The target is a lipocalin-like domain-containing protein.

Target sequence: MKLKNLFAMTTIALSLIACSSNEPSDPAMEAAKAVANNYEGTFKMYVMNNNVGESAMTVQIKDQKDGKVSLEIPETGSGSMVMSAFSLTDVLVTQNGENYTLSKADTSLVAGNTNLKIQDFTGTVSGSNAQFKMSVTPGSMPMAITCEFTTTQ

Starting minibinder sequence: MRALREFLDRVKDPAEKRVVEQILGQILARHGGREEYVDRRFEEYLRRNPFREPIWGHFRFMARFRAEMEREAERLQQ

Predicted structure:
């Protein structure tokens, strides 16, 4: 009995909030929402300017619901040059007109059983087109892998 | 360069082999093209460091060897 009355009072309060004009949305929240999507394209890996892997893939940009996004990078590469799937979280999104810039400070994360150092991340999104670039260093290796993703047109 | 040649001949992935060969070229250039010296240092490195990594294994191993050879070149310049 009291639970139903509490539910009704909560519903009325929610209705009142919905009837009021919402304050302008946070620009970061709107930008994150706008770029969240699946992007089909080609992921390329370079070591010392050699293409060491090229894979068709779908990169998912997820809205974290906090004004940031995450990039879900599936397992990529071929032969002995395979990189485990990983998630790059807390990516900032800045809008300039119809273009969005993705940025992330240098960070470390775990992919499968390997620590990855991610450096020099940059990205852009415009409509259904996305491009990302970063340097990835697995473990304590003295060399980075240059990674690039570009949507297929 | 027997030890290095045997190592290189076991790299099956052509893309990995190109990178491993480029790393070796950098090591040789850093050490004045001294092939016998670099090969002996590689043979010693192999004895101290087991090679067992199946994914990116040859690249990872050669990158670690390159780091050792860079430290050696810095020592020799003192």

All structures and binding effects here are computed predictions, not experimental measurements.

What does R60D, in the binder's helix 4, do to the starting design?

Prediction: The variant ranks higher. Both arginine and aspartate lie against target M141, but binder R64 now reaches target P142, while two binder residues, D13 and W56, lose some contact with target S80. The shorter, acidic side chain may help position R64. This variant becomes the template, the best design so far, on which new mutations are made.

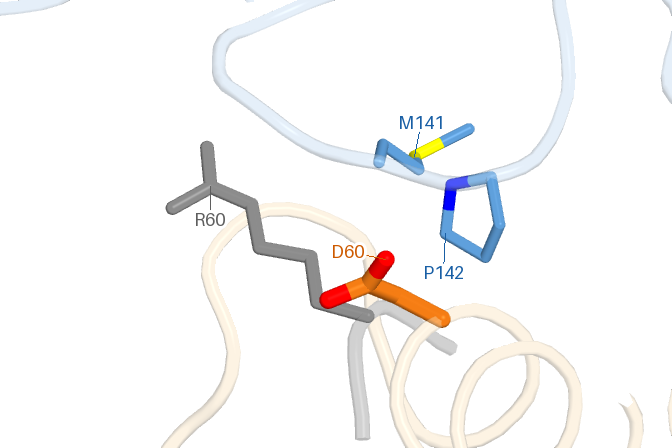
R60D beside target M141 and P142, with the old side chain gray, the new one orange and target residues blue. These views use one predicted model apiece and draw its polar contacts as dashes; the discussion ignores those that don't recur across predictions.

How does the template respond to R18L in helix 2 with G57L in helix 4?

Prediction: The pair is predicted to be strongly deleterious. In the template, binder R18 hydrogen-bonds to target N50, and the G57 backbone bonds to that of target S80. The variant cannot be placed reliably on the target. Leucine lacks arginine's polar tip and may crowd the glycine site, but the two effects are not separated.

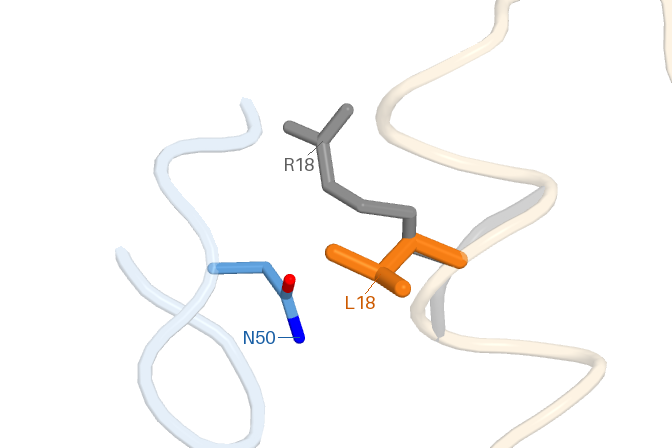
R18L near target N50, with the variant overlaid on the earlier design's pose.

What follows from F59I in helix 4?

Prediction: It ranks far better. Phenylalanine rests against target V47, M81, M141 and M143, whereas isoleucine only grazes V47, M81 and M143. Binder W56, however, gains packing with target V52 and a backbone hydrogen bond to target S80. Binder E16 also bonds to S80, though R18 loses its bond to target N50. Less bulk at position 59 may let its neighbours settle more closely. F59I joins the template.

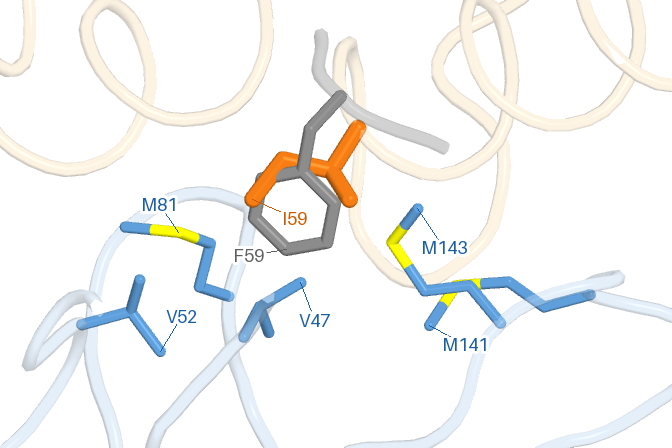
F59I among target V47, V52, M81, M141 and M143.

How do E16Q in helix 2 and W56H in the loop before helix 4 fare together?

Prediction: They rank far lower, and the binder shifts position. Q16 keeps the hydrogen bond to target S80 and trades target M81 for V52. H56 makes no lasting contact, where tryptophan touched target M45, V52, M81, V82 and I145 and bonded to the backbone of S80 and V82. Losing that large hydrophobic ring is the likelier cause, although it is not isolated here.

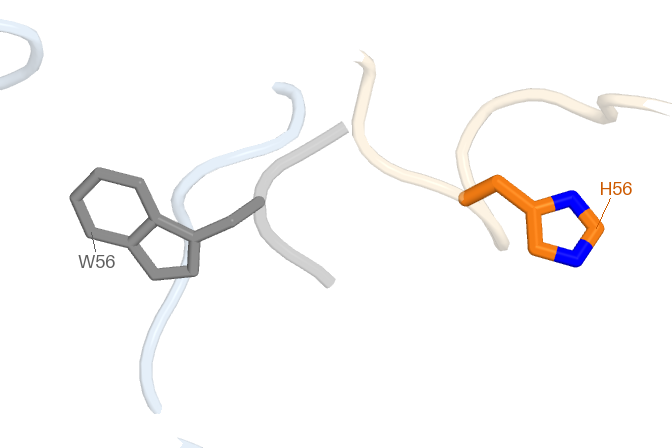
W56H, with the old binder overlaid on the new pose and no target residue near enough to draw.

What is the effect of G57V in helix 4?

Prediction: It is predicted to weaken binding greatly. Glycine has no persistent target contact in this template. Valine brushes target S80, and binder I55 gains contact with target T114. These contacts do not explain the drop; the backbone beside W56 may need glycine's flexibility or small size.

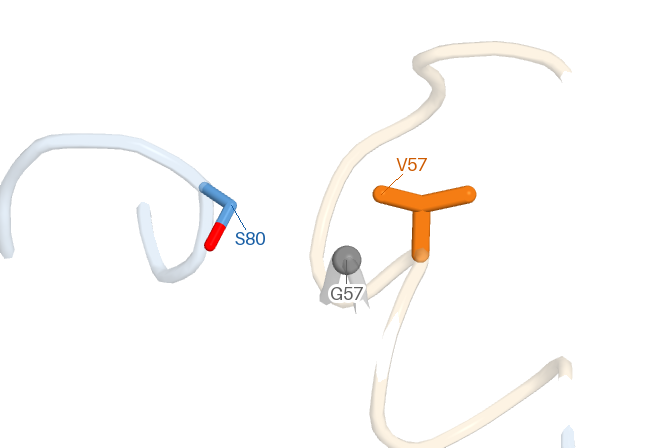
G57V next to target S80.

Where does a variant with A63R and R64L, both in helix 4, rank?

Prediction: Far below the template. Binder A63 normally sits against target P142 and M143, and R64 against target S140 and P142, but the variant has no dependable binding position. Arginine may be too large for the alanine's space, though either mutation could be responsible.

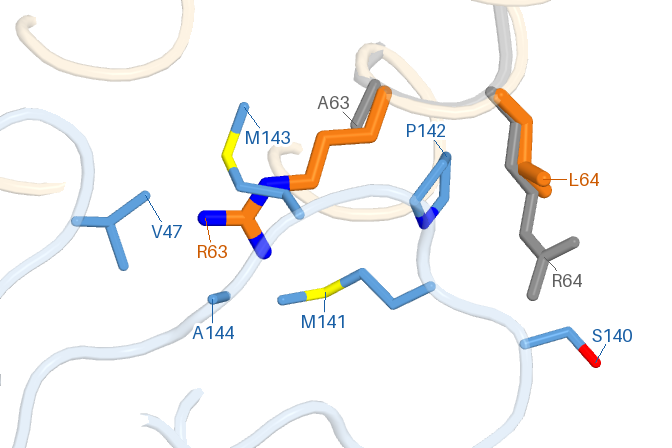
A63R and R64L overlaid on the earlier design's pose, near target V47 and S140 through A144.

What happens when I23W in helix 2 accompanies D60Q in helix 4?

Prediction: The variant ranks far worse. The template has I23 against target M48 and M143, and D60 against target M141. No trustworthy complex emerges after mutation, so crowding by tryptophan and loss of the aspartate's charge remain only possible explanations.

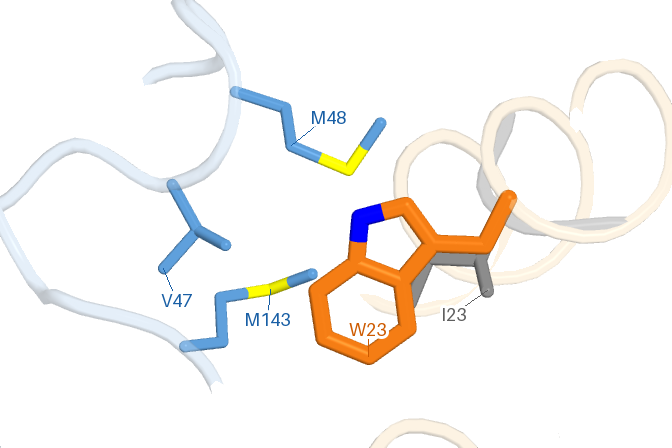
I23W overlaid on the earlier design's pose, near target V47, M48 and M143.

How does A15V in helix 2 plus D60I in helix 4 compare with the template?

Prediction: It ranks lower. V15 keeps alanine's contact with target V52, and I60 touches target P142 as well as M141. Binder I59 gains target M143, but I23 loses it, and R64 leaves P142. The added hydrophobic bulk seems to redistribute packing without improving it.

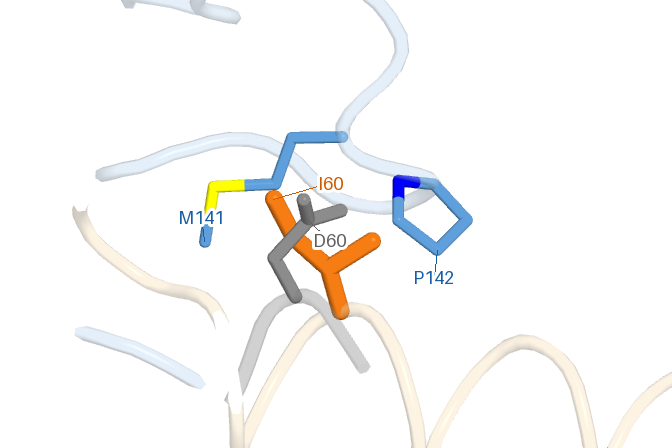
D60I beside target M141 and P142.

What does the loop mutation W56F do?

Prediction: It is predicted to be neutral. Phenylalanine retains target M45, V52, M81 and I145 and adds M141, while giving up V82 and the backbone bond to S80. Binder E16 also loses its bond to S80, but G57 gains one, and I55 meets target G139. A second kind of large, nonpolar ring apparently serves about as well. The template keeps W56.

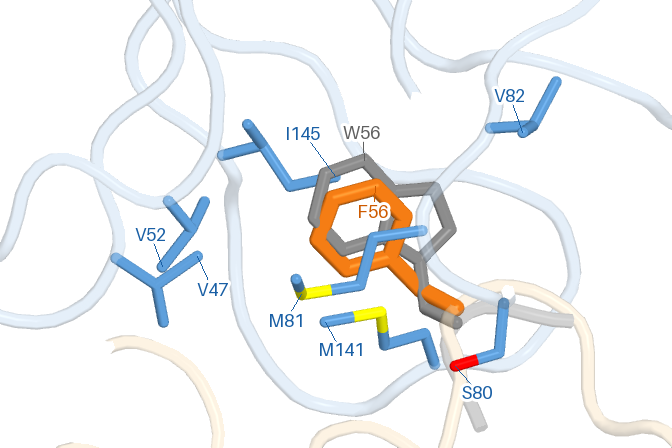
W56F among target V47, V52, S80, M81, V82, M141 and I145.

And W56V, at the same position?

Prediction: This variant ranks far lower. Valine reaches only target M81 and M141 and lacks the hydrogen bonds W56 made. Binder E16 lets go of target S80 and M81, although R18 regains its bond to target N50. Hydrophobicity alone appears insufficient, as valine is probably too small to span this patch.

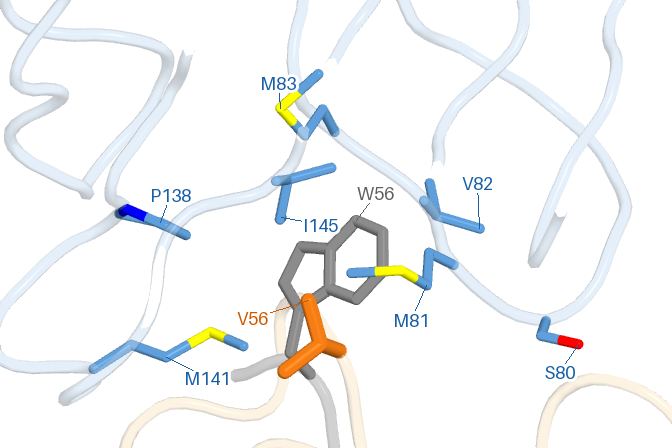
W56V with target S80 through M83, P138, M141 and I145.

What comes of pairing W56I in the loop with R64W in helix 4?

Prediction: Binding is predicted to be much weaker. With no reliable placement, the fate of the broad W56 contacts, and of those between R64 and target S140 and P142, is unknown. The outcome fits a need for a large ring at position 56, but R64W may contribute.

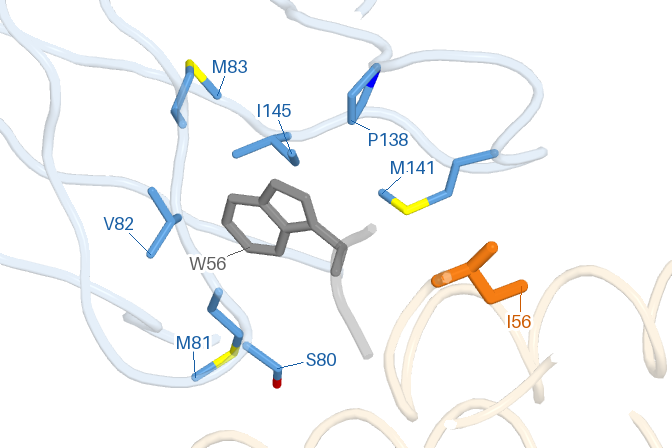
W56I overlaid on the earlier design's pose, near target S80 through M83, P138, M141 and I145.

How does I59V in helix 4 affect the ranking?

Prediction: The variant ranks worse. Valine, like isoleucine, only skims target V47, M81 and M143, so the contacts offer no explanation. Since isoleucine also outranks phenylalanine, an intermediate size may fit best.

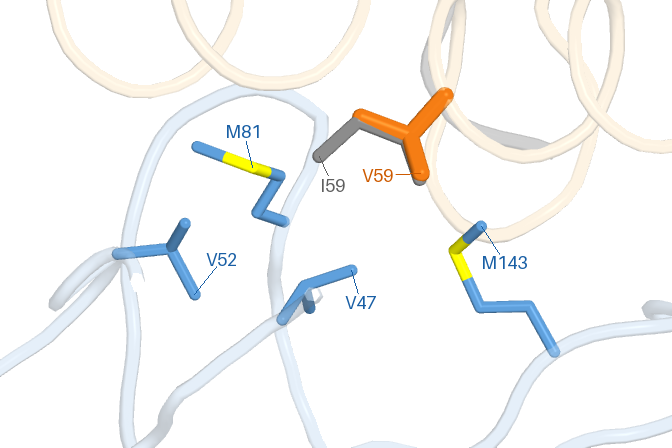
I59V among target V47, V52, M81 and M143.

What if W56F in the loop is combined with R64H in helix 4?

Prediction: The combination is predicted to be highly deleterious. It alters both the ring lying against target M81 and V82 and the side chain against target S140 and P142, and no convincing complex results. W56F alone is neutral, so the cause may be R64H in this background or the two changes acting together.

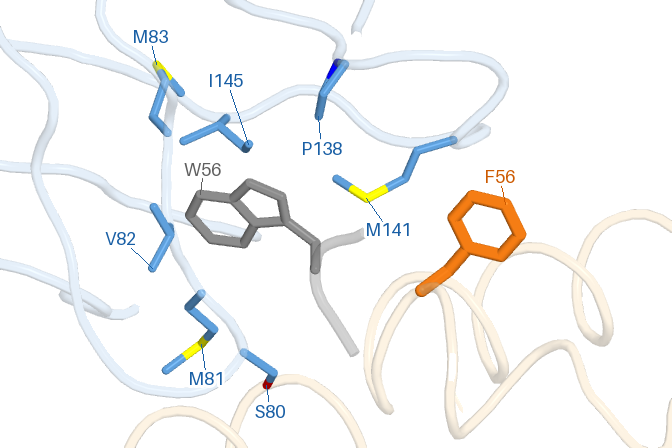
W56F overlaid on the earlier design's pose, near target S80 through M83, P138, M141 and I145.

How does G57L in helix 4 fare alone?

Prediction: It ranks far worse. Neither glycine nor leucine holds a stable contact with the target, leaving the loss unexplained at the interface. Together with G57V, this suggests that a bulky side chain here disturbs the binder's own shape where the loop meets the helix.

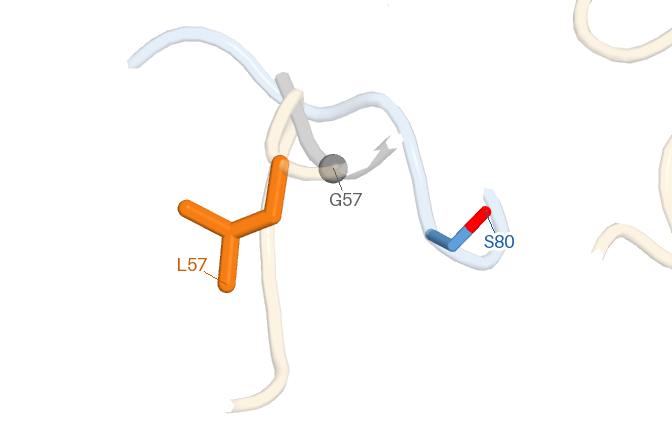
G57L next to target S80.

What is expected of R18Y in helix 2?

Prediction: A much lower rank. Arginine lightly touches target N50 and N51, while tyrosine presses against target V47 and N50, and the binder moves. New packing appears, including binder I23 with target P142, but binder V19 and Q22 lose their contacts with N50, and E16 loses target M81. The ring may gain its place at its neighbours' expense.

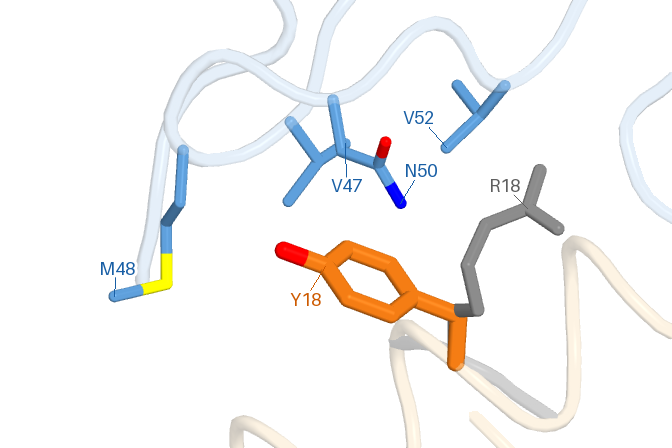
R18Y near target V47, M48, N50 and V52, with the old binder overlaid on the new pose.

What do V19F in helix 2 and I55V in the loop do together?

Prediction: They are predicted to weaken binding sharply, and the binder's position becomes uncertain. In the template, V19 nestles against target V47 and N50, while I55 has no consistent target contact. Crowding by phenylalanine is plausible, though I55V cannot be excluded.

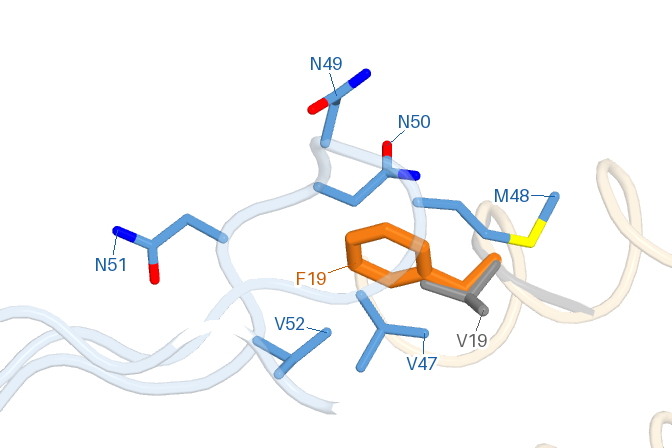
V19F overlaid on the earlier design's pose, beside target V47 through V52.

Where does I23S in helix 2 with A67I in helix 4 leave the design?

Prediction: It ranks about level with the template. Isoleucine at 23 packs against target M48 and M143, whereas serine just reaches M48. I67 meets target P142, where alanine made no regular contact, and binder V19 and I59 gain target M48 and M143, respectively. Gains and losses may cancel. Neither mutation is kept.

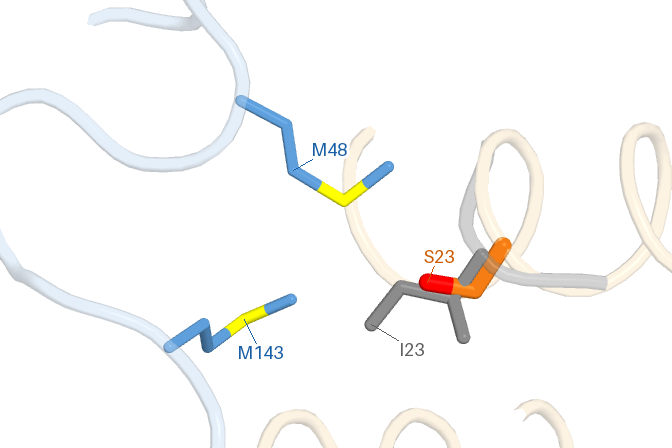
I23S beside target M48 and M143.

What does D60M in helix 4 change?

Prediction: It is predicted to be deleterious. Methionine keeps the contact with target M141. As in the variant containing D60I, binder I59 gains target M143, I23 loses it, and R64 loses target P142. Aspartate may therefore matter more for how it arranges nearby residues than for its own packing.

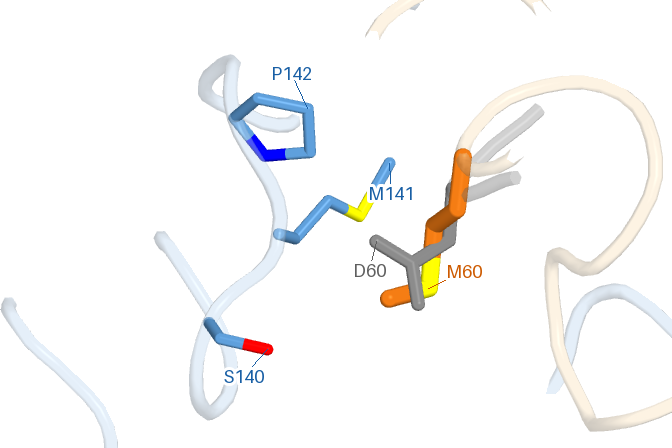
D60M beside target S140, M141 and P142.

How does the template respond to P54G in the loop with R64H in helix 4?

Prediction: The variant ranks higher. Proline has no sustained target contact, while glycine lightly meets target S80. Histidine preserves the packing with target P142 and replaces arginine's packing against target S140 with a hydrogen bond to its backbone. That bond, a more flexible loop or both could help, and neither mutation can be credited alone. Both are kept.

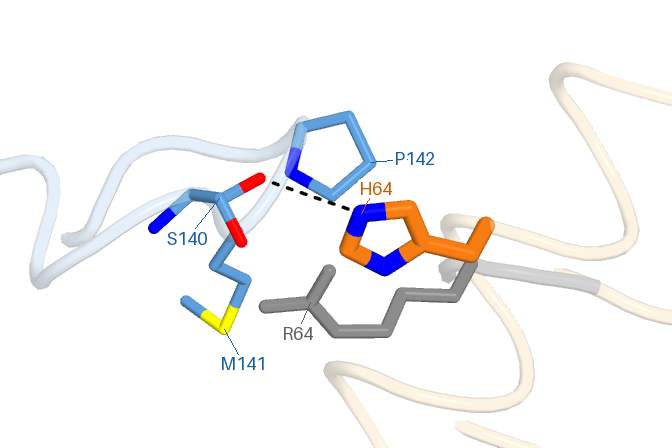
R64H beside target S140, M141 and P142.

The best design overall carries P54G, F59I, R60D and R64H. It ranks far better than the start, and its interface is predicted with confidence.

Final sequence: MRALREFLDRVKDPAEKRVVEQILGQILARHGGREEYVDRRFEEYLRRNPFREGIWGHIDFMAHFRAEMEREAERLQQ

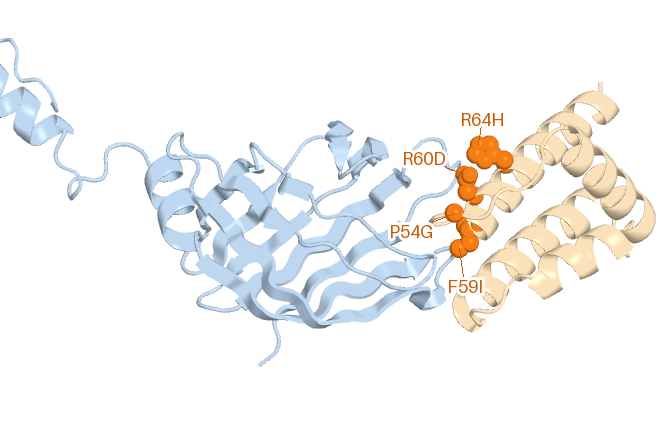
The whole final complex, with the target pale blue, the binder pale orange and side chains that differ from the start as orange spheres.

What does this target want from a binder?

The predictions favor a large aromatic residue at binder position 56, tryptophan or, in one tested background, phenylalanine, covering target M45, V52, M81 and I145. Along helix 2, the compact nonpolar A15, V19 and I23 meet target V52, V47 and M48, while the polar E16 and Q22 hydrogen-bond to target S80 and N50. In helix 4, the favored arrangement is glycine at 57, isoleucine at 59, aspartate at 60 and alanine at 63, the last two facing the target's M141 to M143 loop. Histidine at 64 is favored when paired with glycine at 54.

The predictions argue against valine at 56, bulky residues at 57, tyrosine at 18, methionine at 60, and phenylalanine or valine at 59. Large residues at 19, 23 and 63 also look risky, although each appears only alongside another mutation. Even on this methionine-rich surface, matching side-chain size to each site seems to count for more than adding hydrophobic bulk.